# Changing a nanobody against a DUF1488 protein

The target was a bacterial DUF1488 domain-containing protein. Its site combined the amino terminus, a strand with the loop following it, and an acidic helical face.

Target sequence: MYCEAIHCADTRTIRFAIYPDGLDGPRITAHISEAALRGLEDAPLHDDADLAEACEAHFDCIEAKALERYREAPSRPILLEAEDLSACALPH

Starting nanobody (VHH): QLQLVESGGGLVQAGGSLRLSCTASGSVQLAGWFRQGPGKEREFVAYIRWSVGTTYYADSVKGRFTISRDNAKNTLYLQMNSLKSEDTAVYYCAAIAKIGGGAIVWGKGTRVTVSS

Modelled complex:
Amino acid sequence: MYCEAIHCADTRTIRFAIYPDGLDGPRITAHISEAALRGLEDAPLHDDADLAEACEAHFDCIEAKALERYREAPSRPILLEAEDLSACALPH
Amino acid sequence: QLQLVESGGGLVQAGGSLRLSCTASGSVQLAGWFRQGPGKEREFVAYIRWSVGTTYYADSVKGRFTISRDNAKNTLYLQMNSLKSEDTAVYYCAAIAKIGGGAIVWGKGTRVTVSS
């Protein structure tokens, strides 16, 4: 899985993608709110590079939640909010 | 840019084993192996989700091939056992980087020939 880290300023989200069926499967676009990413970090996130780094630093938890959403409702758009990531504490 | 270097290909008799290696120059999210046999389209072999280690295999190789990774060496492996003539192909390492546009990056390939 990967994170494009494309900031969508109009919606205040970061666009990323998941591959639920791996390298041989479809690329599924998902979004995570800036608020969700800021909730995962101890320090302020000032710009798009900081937001992209935060998305990458928490990649496996973000990916796991997005995959869960995809399997629950494959046709529904995926938008992760702060409450969706409450269990994604920073790794020790 | 992520770069992938494969090694370990060669000639082996049917029933034999080979281990392929693929070293990545950067952090990967998802990595795997594809192969292309003579006159055939490239086909999926196996992949691994790098962070959690979860694996998936094509039906044709299940029970015979094992994909794994060594996080410290940033290296992907494919252990191929009980090889058959049908496994003859160029094997390509493939990966998606954590940083970048999300395109699949391909290695140059390593040739495996299984003689009967």

All structures and binding outcomes here were computed, not measured. Numbering is sequential along each chain, rather than by an antibody scheme, and all changes were to the binder.

Initially, binder Leu30, Phe34, Tyr47, Ile96 and Ile104 surrounded Leu23 in the target loop. Binder Arg49 hydrogen-bonded to the backbone of target Tyr19 and formed a salt bridge with target Glu63. Each candidate was made from, and compared with, the working design, the best so far.

## Glutamine 29 to arginine, lysine 98 to arginine

Per the model, binding after these changes moved neither up nor down appreciably, and neither was kept. Binder Arg29 paired with target Glu63 and binder Arg98 with target Asp60, but binder Arg49 lost its salt bridge, possibly cancelling the benefit.

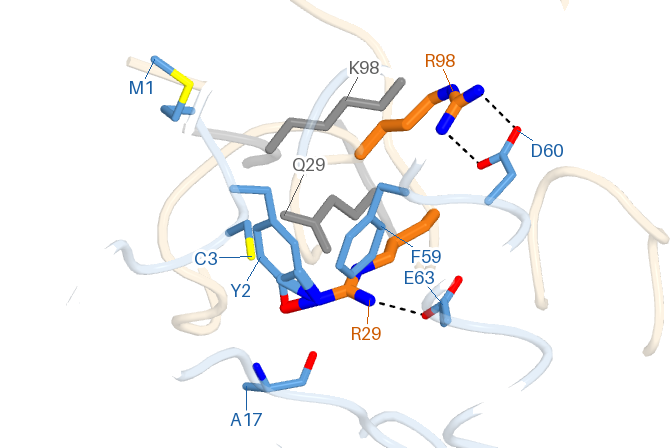
Glutamine 29 and lysine 98 (gray) changed to arginines (orange), with target Phe59, Asp60 and Glu63 (blue). These views use one predicted model apiece and draw its polar contacts as dashes; the text follows the consensus of the predictions, so the two can differ.

## Glutamine 29 to leucine, leucine 30 to valine

In this variant, predicted recognition of the target was poorer. No reliable pose emerged, although leucine could not have reproduced the glutamine side chain's hydrogen bond to the backbone of target Tyr2.

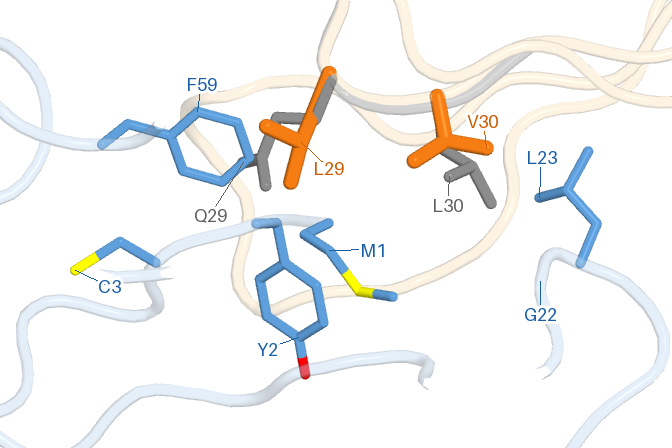
Glutamine 29 to leucine and leucine 30 to valine, overlaid on the earlier pose beside target Tyr2 and Leu23.

## Leucine 30 to histidine, alanine 31 to valine

The direction of predicted binding for this pair was downward. The binder's placement was uncertain; polar histidine may have suited target Gly22 and Leu23 less well than leucine had.

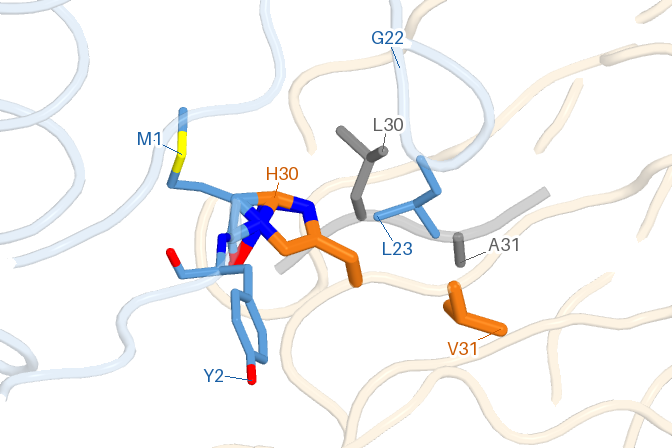
Leucine 30 to histidine and alanine 31 to valine, with target Gly22 and Leu23.

## Lysine 98 to arginine, glycine 101 to valine

Modelled binding moved upward, and both changes entered the working design. Where lysine had only grazed the target, binder Arg98 lay against target Phe59 and formed a salt bridge with target Asp60, roles that suit its flat, charged end. Binder Val101 gained a backbone hydrogen bond to target Arg27, and binder Ser51 bonded to target Glu63. Neither change was tested alone.

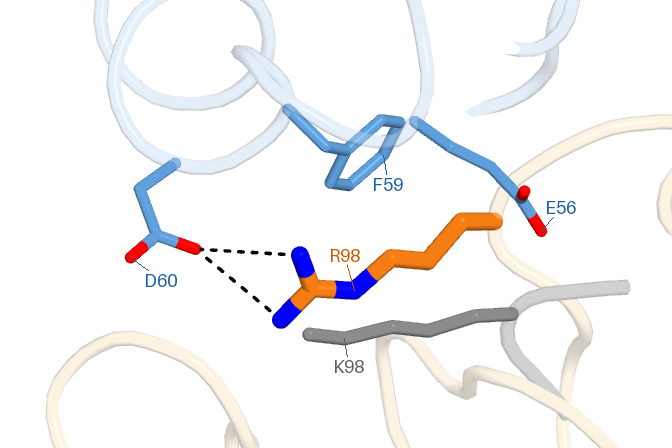
Lysine 98 to arginine, with target Glu56, Phe59 and Asp60.

## Isoleucine 96 to valine, glycine 102 to leucine

Predicted recognition was better in this variant, which became the working design. Binder Leu102 kept the backbone hydrogen bond to target Tyr19 and added packing along the target strand at Arg15, Phe16 and Ala17. Binder Val96 held target Tyr19 but no longer reached target Leu23, and the recent hydrogen bonds from binder Ser51 and Val101 disappeared. Covering the strand plausibly outweighed those losses.

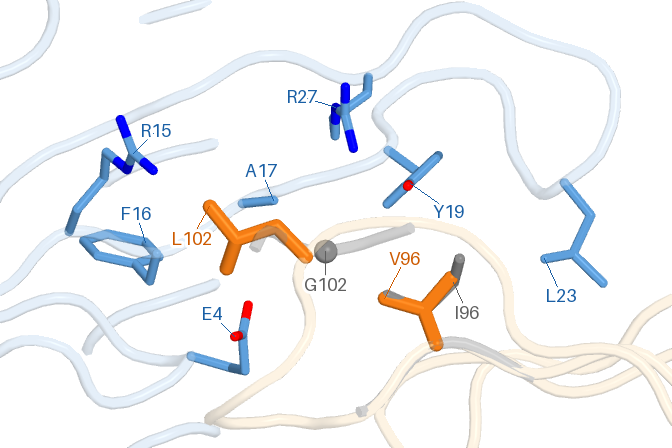
Glycine 102 to leucine and isoleucine 96 to valine, with target Arg15, Phe16, Ala17 and Tyr19.

## Leucine 30 to valine, arginine 49 to lysine, serine 51 to glycine

Here the direction of computed binding was steeply downward. Binder Arg49 had linked the backbone of target Tyr19 and Pro20 with target Glu63; lysine hardly made contact, suggesting that charge alone was insufficient. Binder Val30 kept target Leu23 but lost target Tyr19 and Gly22, while Gly51 gave up packing against target Asp60.

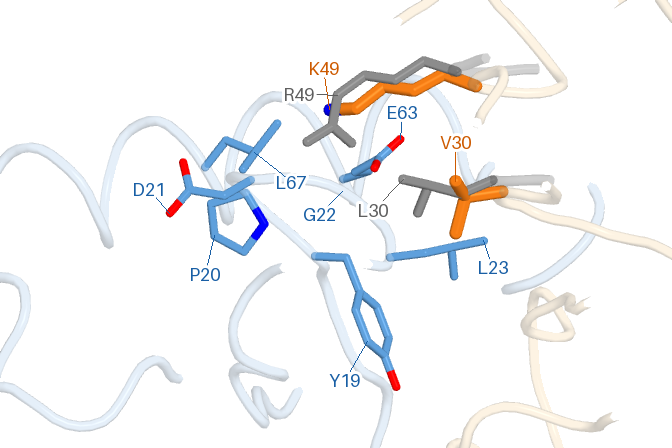
Arginine 49 to lysine and leucine 30 to valine, with target Tyr19, Pro20, Leu23 and Glu63.

## Alanine 31 to methionine, threonine 54 to serine

Per the model, binding rose, and both changes were carried forward. The contacts did not explain why: before and after, binder position 31 only brushed target Leu23, and position 54 had no consistent partner.

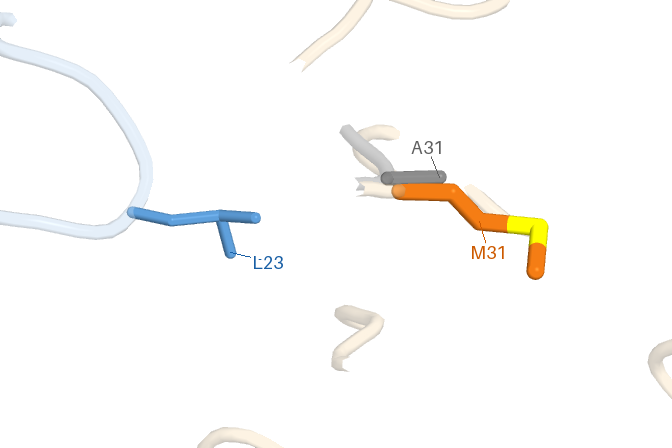
Alanine 31 to methionine, with target Leu23.

## Glycine 100 to serine, alanine 103 to glycine

This variant was predicted to recognize the target less well. Both new residues made only marginal contact. Neighboring binder residues gained interactions, but Leu102 lost its packing on the target strand, suggesting that the binder loop had shifted.

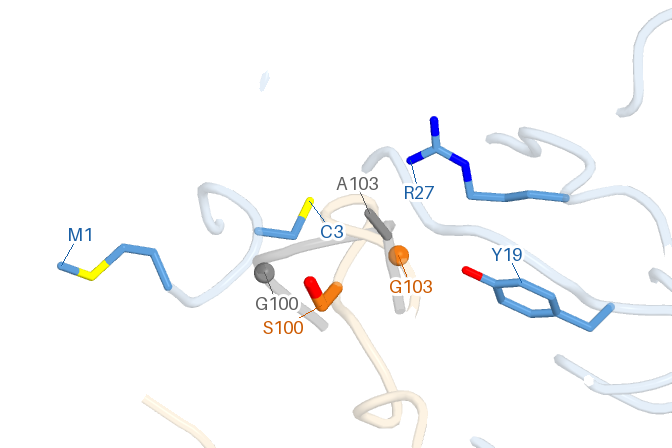
Glycine 100 to serine and alanine 103 to glycine, with target Cys3, Tyr19 and Arg27.

## Serine 27 to asparagine, arginine 49 to leucine, arginine 98 to tyrosine

For this trio, predicted binding went sharply downward. No dependable complex was obtained. Removing both arginines eliminated the charges that had paired with target Glu63 and Asp60, a likely contributor.

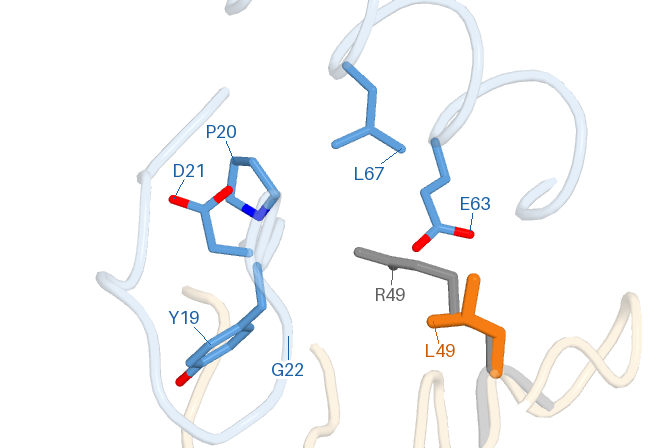
Arginine 49 to leucine, overlaid on the earlier pose beside target Tyr19, Pro20 and Glu63.

## Glycine 100 to serine, isoleucine 104 to lysine

Modelled binding after these changes fell. Binder Lys104 stayed against target Leu23 and hydrogen-bonded to its backbone, but lost isoleucine's contact with target Tyr19. Binder Arg49 released target Pro20, and binder Leu102 released target Arg15. Binder Ser100 scarcely met the target; its presence in two poorer candidates hinted that glycine's flexibility mattered.

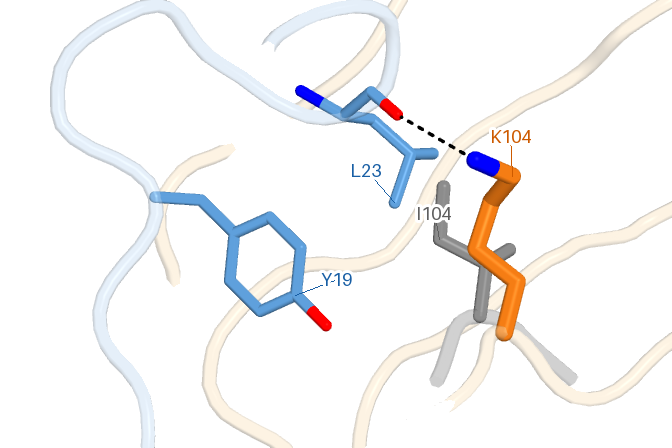
Isoleucine 104 to lysine, with target Tyr19 and Leu23.

## Isoleucine 99 to alanine, isoleucine 104 to lysine

Predicted recognition was intact but no better, so the working design stood. Binder Ala99 kept target Glu56 while exchanging target Cys55 for Ala52, suggesting that a smaller side chain was tolerated. Binder Lys104 again traded packing for a hydrogen bond.

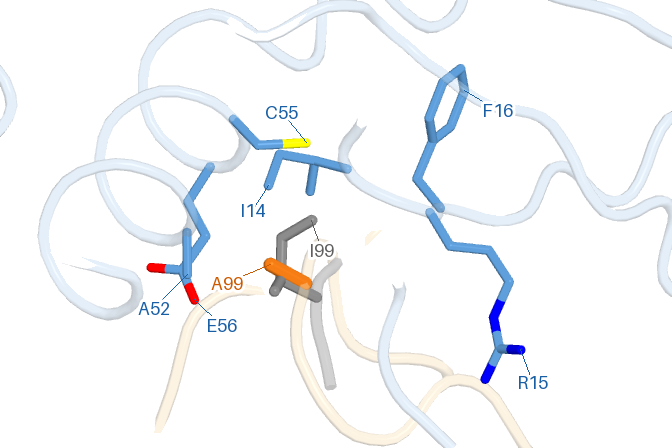
Isoleucine 99 to alanine, with target Ala52, Cys55 and Glu56.

## Methionine 31 to valine, isoleucine 99 to valine, isoleucine 104 to lysine

Computed binding for this set was about level, and nothing was kept. Binder Val99 preserved isoleucine's packing against target Cys55 and Glu56, Lys104 behaved as before, and Val31, like methionine, only skimmed target Leu23.

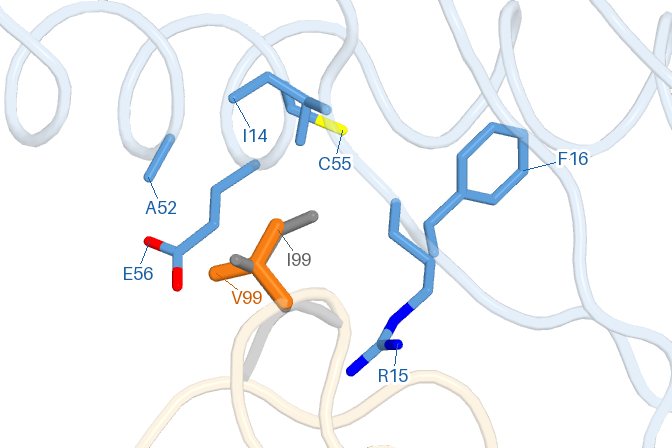
Isoleucine 99 to valine, with target Cys55 and Glu56.

## Glycine 32 to valine, isoleucine 99 to valine

Per the model, binding dropped steeply. The complex could not be placed reliably. Because binder Val99 had been tolerated in the preceding candidate, suspicion fell on position 32, where glycine had barely reached target Leu23 and a branched side chain may not have fitted.

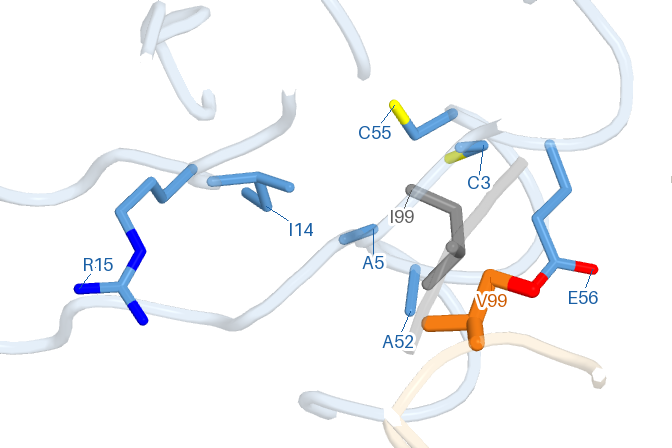
Isoleucine 99 to valine, with target Ala52, Cys55 and Glu56.

## Serine 27 to arginine, leucine 102 to glutamine

In this variant, predicted recognition was essentially unchanged, and the working design stayed. Binder Arg27 rested against target Glu56, as serine had, without a salt bridge. Binder Gln102 lost packing on target Arg15 but added hydrogen bonds to target Ala17 and Arg27, perhaps an even exchange.

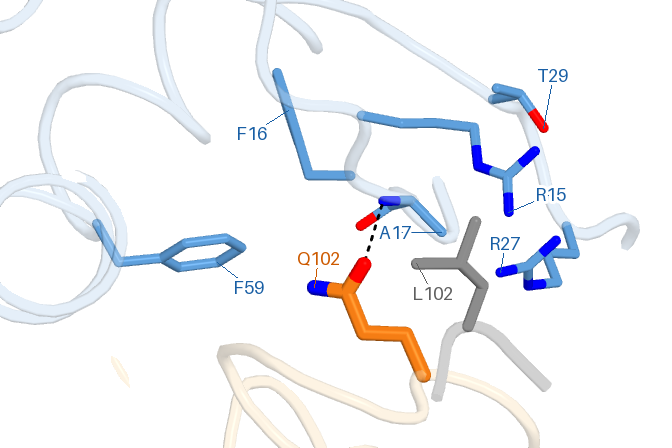
Leucine 102 to glutamine, with target Arg15, Phe16, Ala17 and Arg27.

## Arginine 49 to glutamate, valine 96 to phenylalanine

The direction of predicted binding was strongly downward. Without a trustworthy pose, two explanations remained plausible: glutamate could have repelled target Glu63, arginine's former partner, and phenylalanine could have crowded target Tyr19.

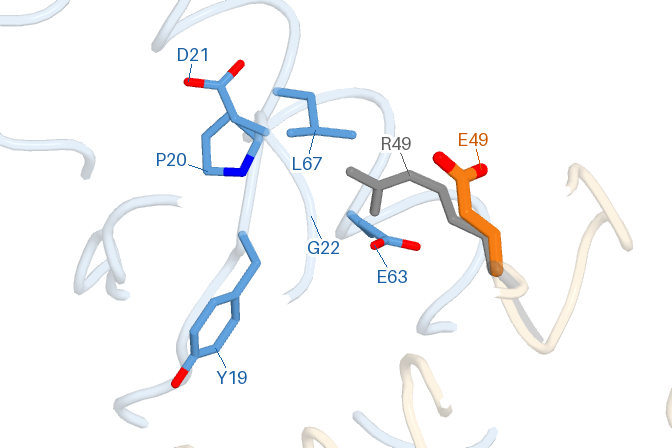
Arginine 49 to glutamate, overlaid on the earlier pose beside target Tyr19 and Glu63.

## Tyrosine 47 to phenylalanine, valine 96 to tyrosine, alanine 103 to threonine

Modelled binding fell far below that of the working design. The pose was again unresolved with an aromatic residue at binder position 96, consistent with limited room there. However, binder Tyr47, which had lain against target Gly22 and Leu23, also lost its hydroxyl, and Thr103 added bulk.

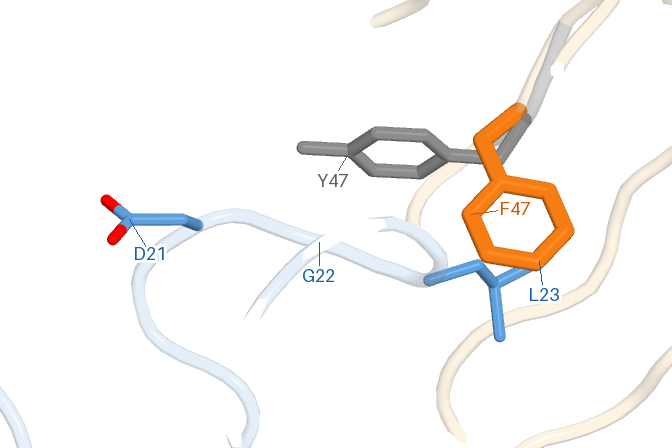
Tyrosine 47 to phenylalanine, overlaid on the earlier pose beside target Gly22 and Leu23.

## Valine 52 to threonine, isoleucine 99 to valine, isoleucine 104 to lysine

Predicted recognition was better, and all three changes were kept. Binder Val99 retained target Cys55 and Glu56, while Lys104 exchanged packing on target Tyr19 for a hydrogen bond to the backbone of target Leu23. The same pair had brought no gain alongside binder Val31, so gaining Thr52 or retaining Met31 may have mattered. Neither engaged the target firmly, leaving the improvement unexplained by contacts.

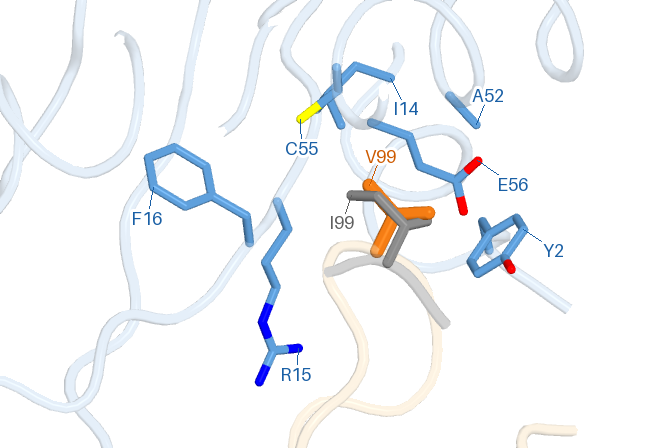
Isoleucine 99 to valine, with target Tyr2, Cys55 and Glu56.

## The resulting design

That last candidate was the best overall, with predicted binding far better than at the start. It carried Met31, Thr52, Ser54, Val96, Arg98, Val99, Val101, Leu102 and Lys104.

Final sequence: QLQLVESGGGLVQAGGSLRLSCTASGSVQLMGWFRQGPGKEREFVAYIRWSTGSTYYADSVKGRFTISRDNAKNTLYLQMNSLKSEDTAVYYCAAVARVGVLAKVWGKGTRVTVSS

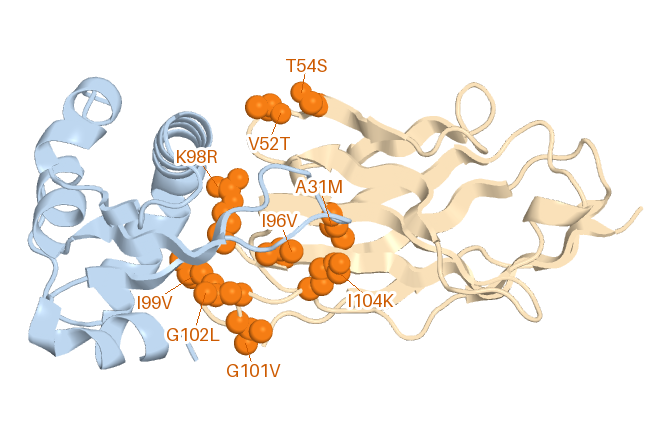
The final complex, with the target pale blue, the binder pale orange and the changed side chains as orange spheres.

## What this target wants from a binder

The predictions favored arginines facing the acidic helical surface: binder Arg49 joining target Glu63 to the Tyr19 backbone, and binder Arg98 engaging target Glu56, Phe59 and Asp60. Candidates adding arginine at binder position 27 or 29 gained nothing overall.

Around target Tyr19 and Leu23, they favored hydrophobic packing from binder Leu30, Phe34, Tyr47 and a compact Val96, with isoleucine or lysine at 104. Binder position 102 suited a side chain long enough to cover the target strand, either leucine or glutamine, while position 99 accepted aliphatic residues of several sizes.

The predictions argued against replacing binder Arg49 or Leu30, placing aromatics at 96, or giving Gly32 or Gly100 a side chain. Each caution came from combined changes, so none was established for a single position.